A minibinder for a Pseudomonas PilZ domain-containing protein

A phenylalanine sits in a short, greasy helical stretch of this target, a PilZ domain-containing protein from Pseudomonas. Leucines and a valine keep it company, while nearby strands carry charged side chains. The structures and binding effects described here all come from computation rather than measurement.

Target sequence: MTAANRRYTRYAIPENSLQKQQIKTKGVLGFLAGWGDCRVRDISYAGALVLTDKKIGIGDQVLLRLTEKDGGVMDFEGTVANCSKDPITHQFRVGVALSEPEADRREKGFLLQLQDRYRPVA

Starting binder: NIEAGGLSSPEAARLLRLIARAMYRRVKEEGELPEPEEAREVARFLERMAERNDPANARLARRIAYLFRKIADDPEEALEDLERLLRELEAN

Modelled complex:
């Protein structure tokens, strides 16, 4: 991996570690459709693998909402980089390229501290 | 993804009604305010529609855009104005 391609360690998020997980597309269509439930299987500083019944297209801009057990809400912006159908769950597997969160936002602290909370994936 | 241009007058009128009803559903029925950035994005889309449509659709688009820009600062008043707008749309 000597190319300019950069990778961040991905961390598995246990299903019960968060109060709620939601995704929506941005824009007028996203406003009309609203939030849908999802499951973030793993996440890194730069990306997330998301399972959802919501049909989302490659190139769509999305918001990924993770609500902590204490009720704290985090909204991550991203762009869909890939999408496929999970052969086991029959849900869509959505790869989201995350935008860097603004400084001093809870979202940035969450991503920078993943190694303190979660186990890395193989 | 919806473009602001390229809609016929009847298509624009239907989309405007859908957006107004969606705003009502999110805020009044579901108790969920649109995110400020999303509200501004929808308002900008509507303002672009107003520039490219007949006078009736342009006026409606501008009214809805104003409500989206207002909702973050005064959600109760914006909702009252939206309810009035929806009643007007149903009367026609």
């Amino acid at each position: 991996m000597t190319a300019a391609n950069r990778r961040y360690t991905r961390y598995a998020i246990p299903e019960n570690s968060l109060q709620k997980q939601q995704i929506k597309t941005k824009g007028v269509l996203g406003f009309l459709a609203g939030w849908g439930d999802c499951r973030v299987r793993d996440i890194s500083y730069a990306g997330a693998l998301v399972l959802t019944d919501k049909k989302i297209g490659i190139g769509d801009q999305v918001l990924l909402r993770l609500t902590e057990k204490d009720g704290g809400v985090m909204d991550f912006e991203g762009t869909v980089a890939n999408c496929s159908k999970d052969p086991i769950t029959h849900q869509f597997r959505v790869g989201v390229a995350l935008s860097e969160p603004e400084a001093d936002r809870r979202e940035k602290g969450f991503l920078l501290q993943l190694q303190d909370r979660y186990r890395p994936v193989a | 993804n919806i473009e602001a241009g390229g809609l016929s007058s009847p298509e624009a009128a239907r989309l405007l009604r859908l957006i107004a009803r969606a705003m009502y559903r999110r805020v009044k029925e579901e108790g969920e305010l649109p995110e400020p950035e999303e509200a501004r994005e929808v308002a900008r889309f509507l303002e672009r529609m107003a520039e490219r449509n007949d006078p009736a659709n342009a006026r409606l688009a501008r009214r809805i855009a104003y409500l989206f820009r207002k909702i973050a600062d005064d959600p109760e008043e914006a909702l009252e104005d939206l309810e009035r707008l929806l009643r007007e749309l149903e009367a026609n």

That phenylalanine is the target's F31. In the starting model, the 92-residue binder surrounds it with A22, M23 and R26 from helix 1, E38 from helix 2 and F68 from helix 3. Each mutant is made from, and compared with, the best design so far.

What does R25F do in binder helix 1? Predicted binding is about the same. The arginine hydrogen-bonds to the backbone of target L32, whereas the phenylalanine finds no lasting partner. That bond appears dispensable, and R25 stays.

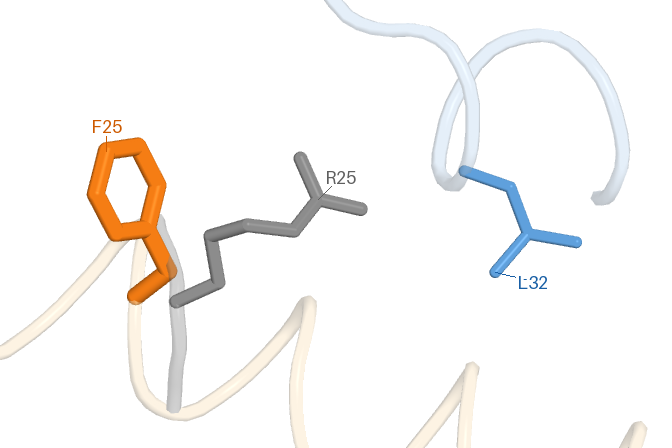
R25F beside target L32, with the old side chain gray, the new one orange and target residues blue. These views use one predicted model apiece and draw its polar contacts as dashes; the text counts only contacts that most of the models share.

How does E35P fare, in the loop after binder helix 1? This mutant is predicted to bind more tightly. The glutamate has no stable contact, but proline rests against target L63, plausibly adding a nonpolar contact while stiffening the loop. Binder E37 and E38 also settle against target E77 and K24, respectively, although M23 loosens from target F31. E35P is carried forward.

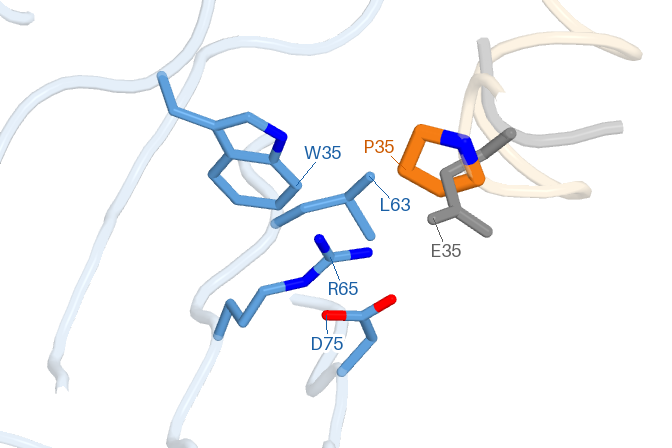
E35P with target W35, L63, R65 and D75.

What comes of A22S + E32V + F68M? The predicted effect is negative. Binder positions 22 and 68, in helices 1 and 3, still meet target F31, while loop position 32 loses its faint contact with target W35 and R65. Binder P35 also leaves target L63. A polar serine may suit the aromatic ring poorly, but no single substitution can be blamed.

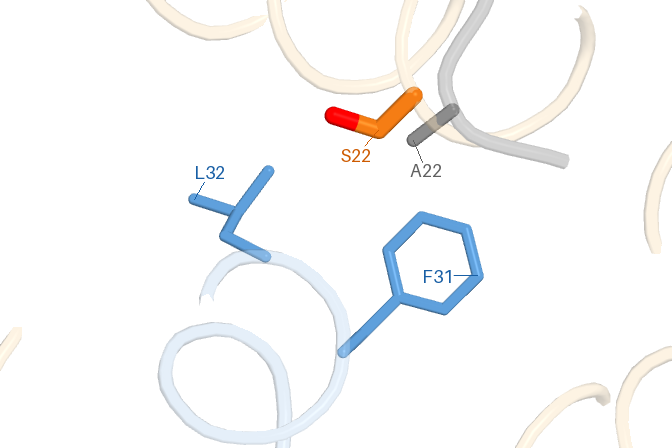
A22S with target F31 and L32.

Does P10E, early in binder helix 1, matter? It is predicted to diminish binding. Neither side chain holds a contact with the target. Elsewhere, binder E41 gains a hydrogen bond to the backbone of target G27 and binder E37 leaves target E77, but these shifts offer no clear explanation.

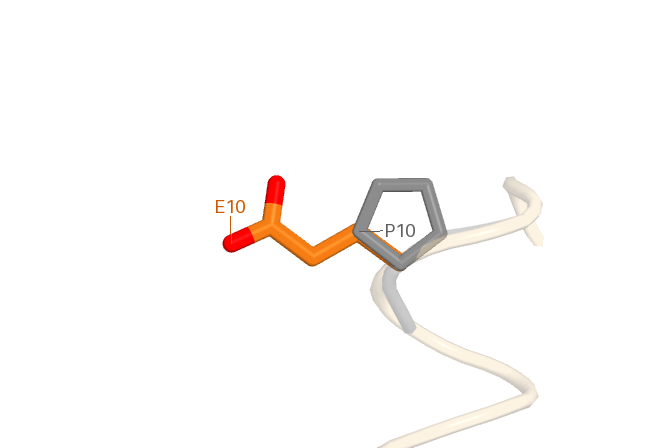
P10E, with the old binder laid onto the new pose and no target residue near enough to draw.

What happens with E37S in binder helix 2? It is predicted to boost binding greatly. The glutamate presses against target E77, putting negative charges side by side. Serine is small and neutral, and hydrogen-bonds to that same residue, so a repulsion has probably become an attraction. E37S joins E35P in the best design so far.

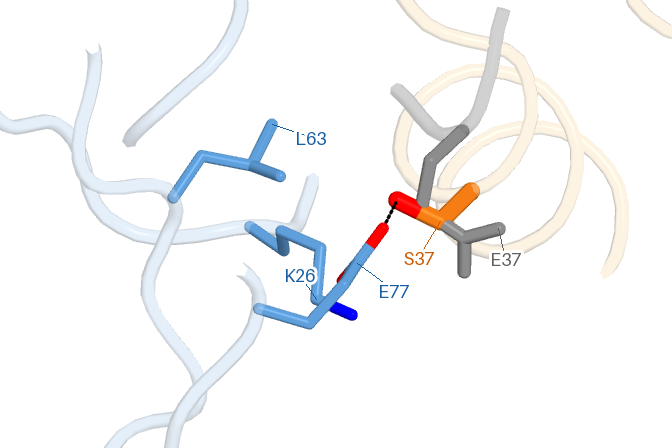
E37S with target K26, L63 and E77.

And A22V + M23L + N92Q? The mutant is predicted to bind more tightly. In binder helix 1, valine reaches target L32 as well as the F31 that alanine touches, and leucine sits firmly against F31 where methionine only grazes it. The binder's terminal residue 92 has no steady contact in either form. A snugger hydrophobic fit is the likely reason, though the substitutions are not separated here. All three are kept.

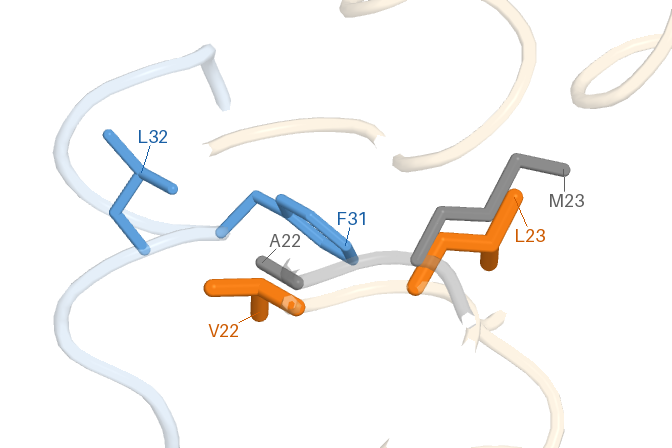
A22V + M23L with target F31 and L32.

What about L18N + L23N + F45Y? The predicted effect is strongly negative, and the binder can no longer be placed reliably. Beforehand, L18 and L23 in its first helix cover target L32 and F31, and F45 in its second covers target V28. Each substitution brings a polar group to a greasy surface, which may be costly, but their individual shares are unknown.

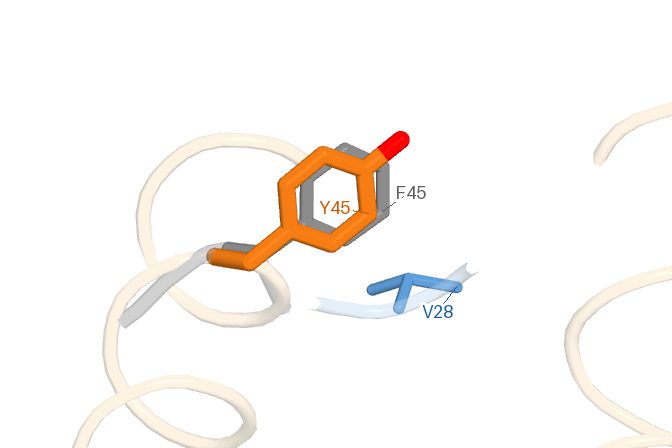
F45Y near target V28, with the mutant laid onto the earlier design's pose.

Where does F68A, in binder helix 3, lead? The mutant is predicted to bind more weakly. Phenylalanine reaches target F31 and alanine does not, and binder V42 also loses target V28. New polar contacts from binder E41 to target K26 and G27 apparently cannot make up for the missing ring.

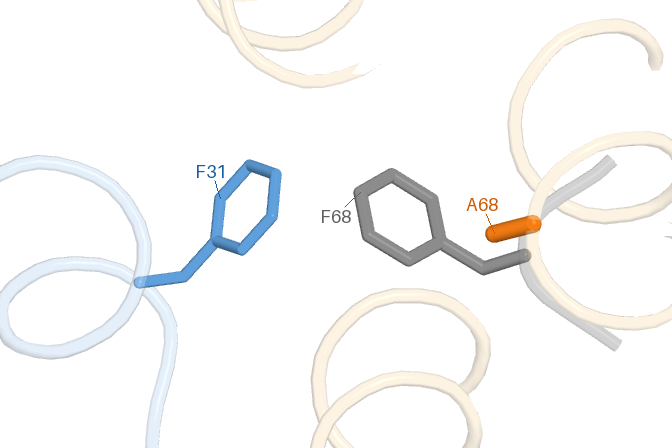
F68A with target F31.

What is the effect of V22G in binder helix 1? It is predicted to diminish binding. Valine contacts target F31 and L32, while glycine only brushes F31. Binder L18 and R26 lose their hold on target L32 too. Glycine probably leaves a gap, and it may also make the helix less stable.

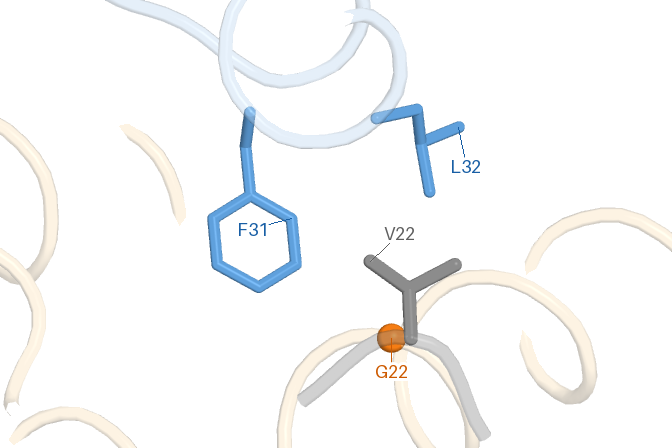
V22G with target F31 and L32.

And L23G, one position along? Here the predicted effect is negative. The leucine's firm contact with target F31 dwindles to a light touch, and binder V42 comes away from target V28. Both neighboring positions thus seem to need a side chain to enclose F31.

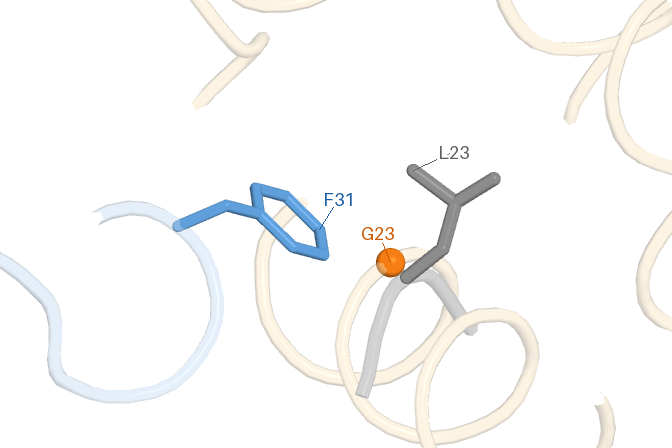
L23G with target F31.

How does V42F play out in binder helix 2? This mutant is predicted to bind much more weakly. Valine lies against target V28 and F31, whereas phenylalanine meets V28 and L32, and the whole binder shifts. Its I2, L18 and I19 lose target L29, L32 and V28, respectively, although new contacts form elsewhere. The ring seems too large for the space that valine fills.

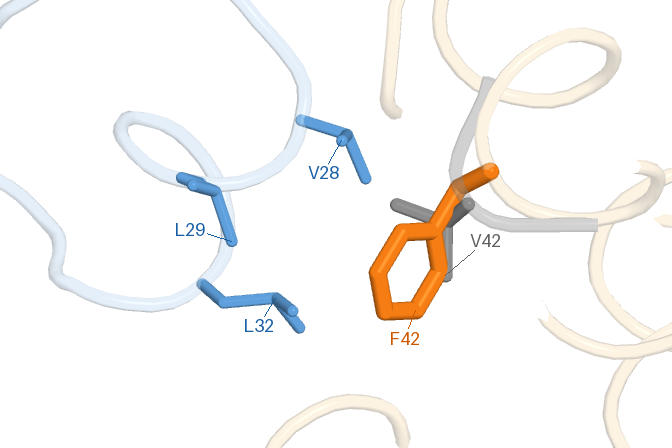
V42F with target V28, L29 and L32, the old binder laid onto the new pose.

What follows from E32K, a charge reversal in the binder loop? It is predicted to diminish binding. In the best design so far, the glutamate hydrogen-bonds to target W35 and forms a salt bridge with target R65. Lysine keeps neither, as expected for a positive group facing an arginine.

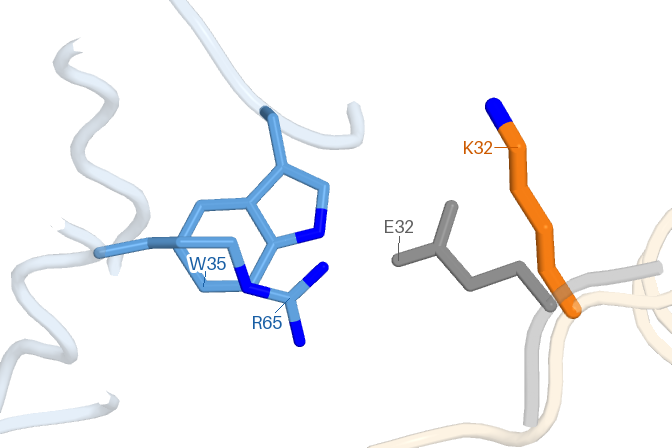
E32K with target W35 and R65.

How does N1R + L18I + E38R compare? The predicted effect is strongly negative, with no dependable placement of the binder. Before the change, its terminal N1 skims target L29, L18 touches target L32, and E38 lies against target F31 while pairing with target K24. Arginine at 38 would face a like charge, a plausible cause that this combination cannot isolate.

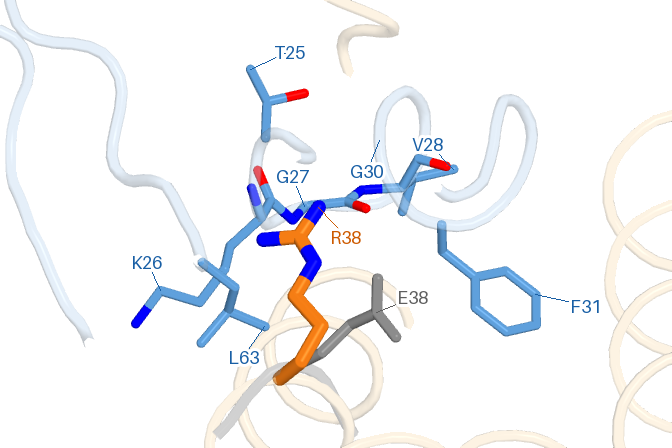
E38R near target K26, G27, G30, F31 and L63, with the mutant laid onto the earlier design's pose.

What does E38Y do on its own in binder helix 2? It is predicted to diminish binding sharply. Tyrosine touches target K24, K26, G30, F31 and L63, and hydrogen-bonds to the backbone of target T25, G27, G30 and F31. Yet the salt bridge to K24 is gone, and binder V42 loses target V28. The charge pair and the original fit may be worth more than this wider spread of contacts.

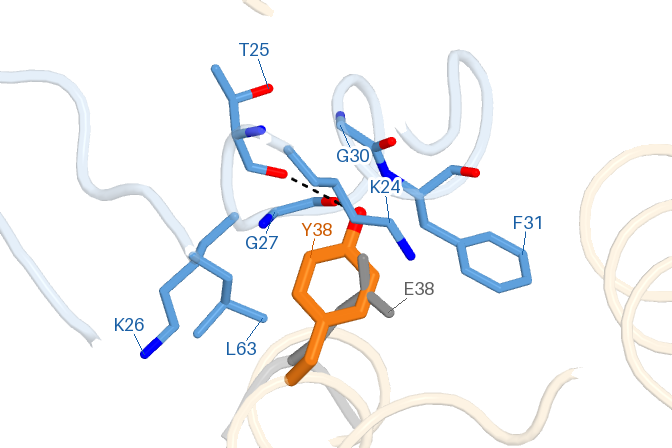
E38Y with target K24, T25, K26, G27, G30, F31 and L63.

What about I19Y in binder helix 1? The mutant is predicted to bind far more weakly. Isoleucine rests on target V28. Tyrosine keeps that contact, adds a hydrogen bond to its backbone and reaches target F31 and L32, but binder S37 loses its bond to target E77. The larger side chain may nudge the binder out of register.

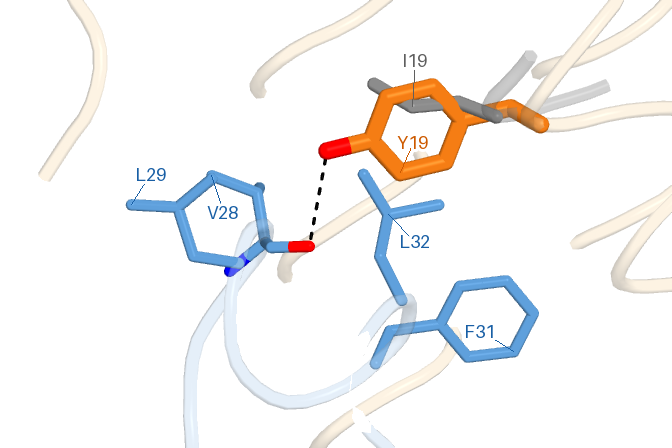
I19Y with target V28, L29, F31 and L32.

What changes with E41P in binder helix 2? The predicted effect is negative. Glutamate lies along target K26 and G27, which proline scarcely reaches. Hydrogen bonds also vanish between binder R26 and the backbone of target F31 and L32, and between binder E32 and target W35. Proline may distort the helix, which would explain losses so far away.

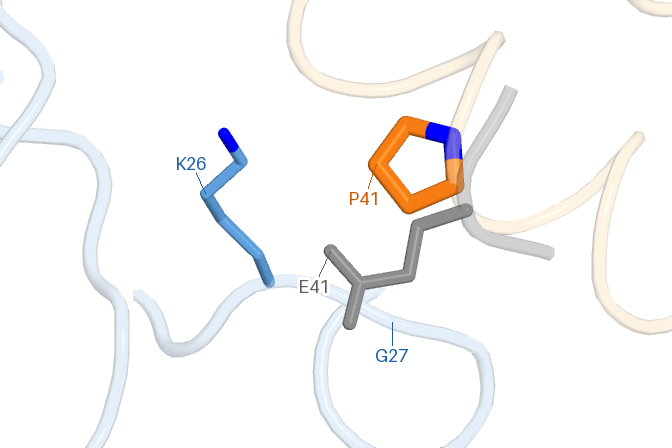
E41P with target K26 and G27.

How does that substitution fare in company, as I19V + E32W + E41P? The combination is predicted to bind more weakly. Binder position 19 trades target V28 for L32, and position 41 keeps only target K26. Tryptophan at binder position 32 gives up target W35 and R65 for a glancing contact with F31. The lost polar pairing and the proline could both contribute.

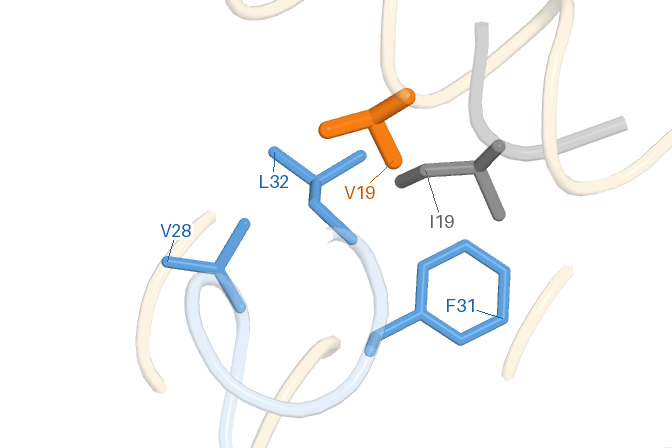
I19V with target V28, F31 and L32.

What does L15V do in binder helix 1? Predicted binding is essentially unchanged. Leucine only skims target V28 and L32, and valine makes no lasting contact, so this position seems peripheral. L15 is retained.

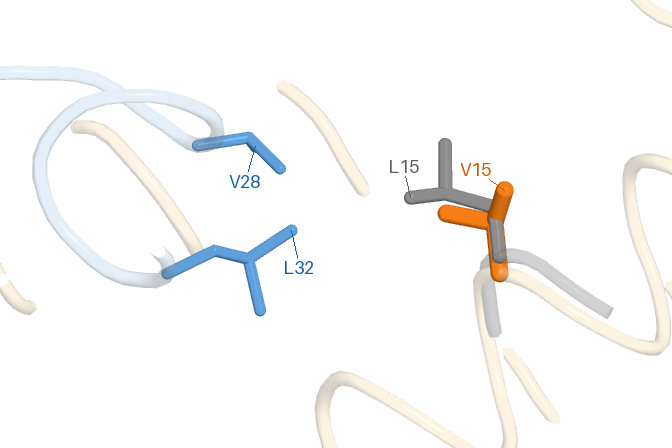
L15V with target V28 and L32.

The best design overall carries A22V + M23L + E35P + E37S + N92Q. It is predicted to bind much more tightly than the starting binder, and its interface is modelled with confidence.

Final binder: NIEAGGLSSPEAARLLRLIARVLYRRVKEEGELPPPSEAREVARFLERMAERNDPANARLARRIAYLFRKIADDPEEALEDLERLLRELEAQ

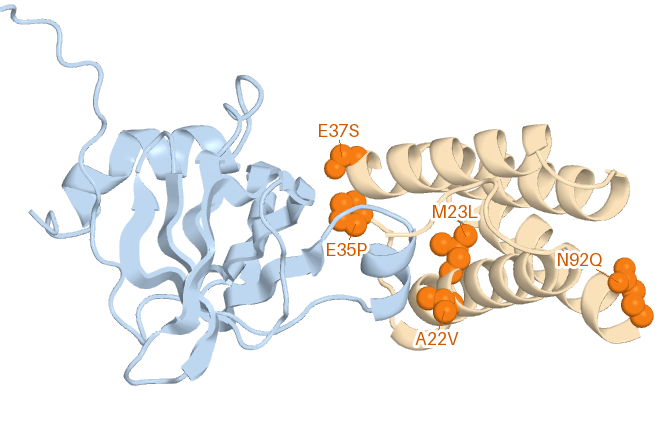
The final complex, with the target pale blue, the binder pale orange and side chains that differ from the start as orange spheres.

The predictions favor a close hydrophobic fit around target V28, F31 and L32. On the binder, that means aliphatic side chains at V22 and L23, the ring of F68, and moderate size at I19 and V42, with L18, F45 and I2 completing the nonpolar surface. Around this core they favor complementary partners: binder E38 for target K24, binder E32 for target R65 and W35, a small neutral hydrogen-bonding residue at binder position 37 for target E77, and binder P35 against target L63. Binder R26 holds the backbone of target F31 and L32 in the final model, though it is never varied.

The predictions argue against an acid facing target E77, a positive charge facing target R65, and stripping away the side chains around target F31. On the binder, they also disfavor proline at 41 and aromatic rings at 19, 38 or 42, even where those rings touch more of the target.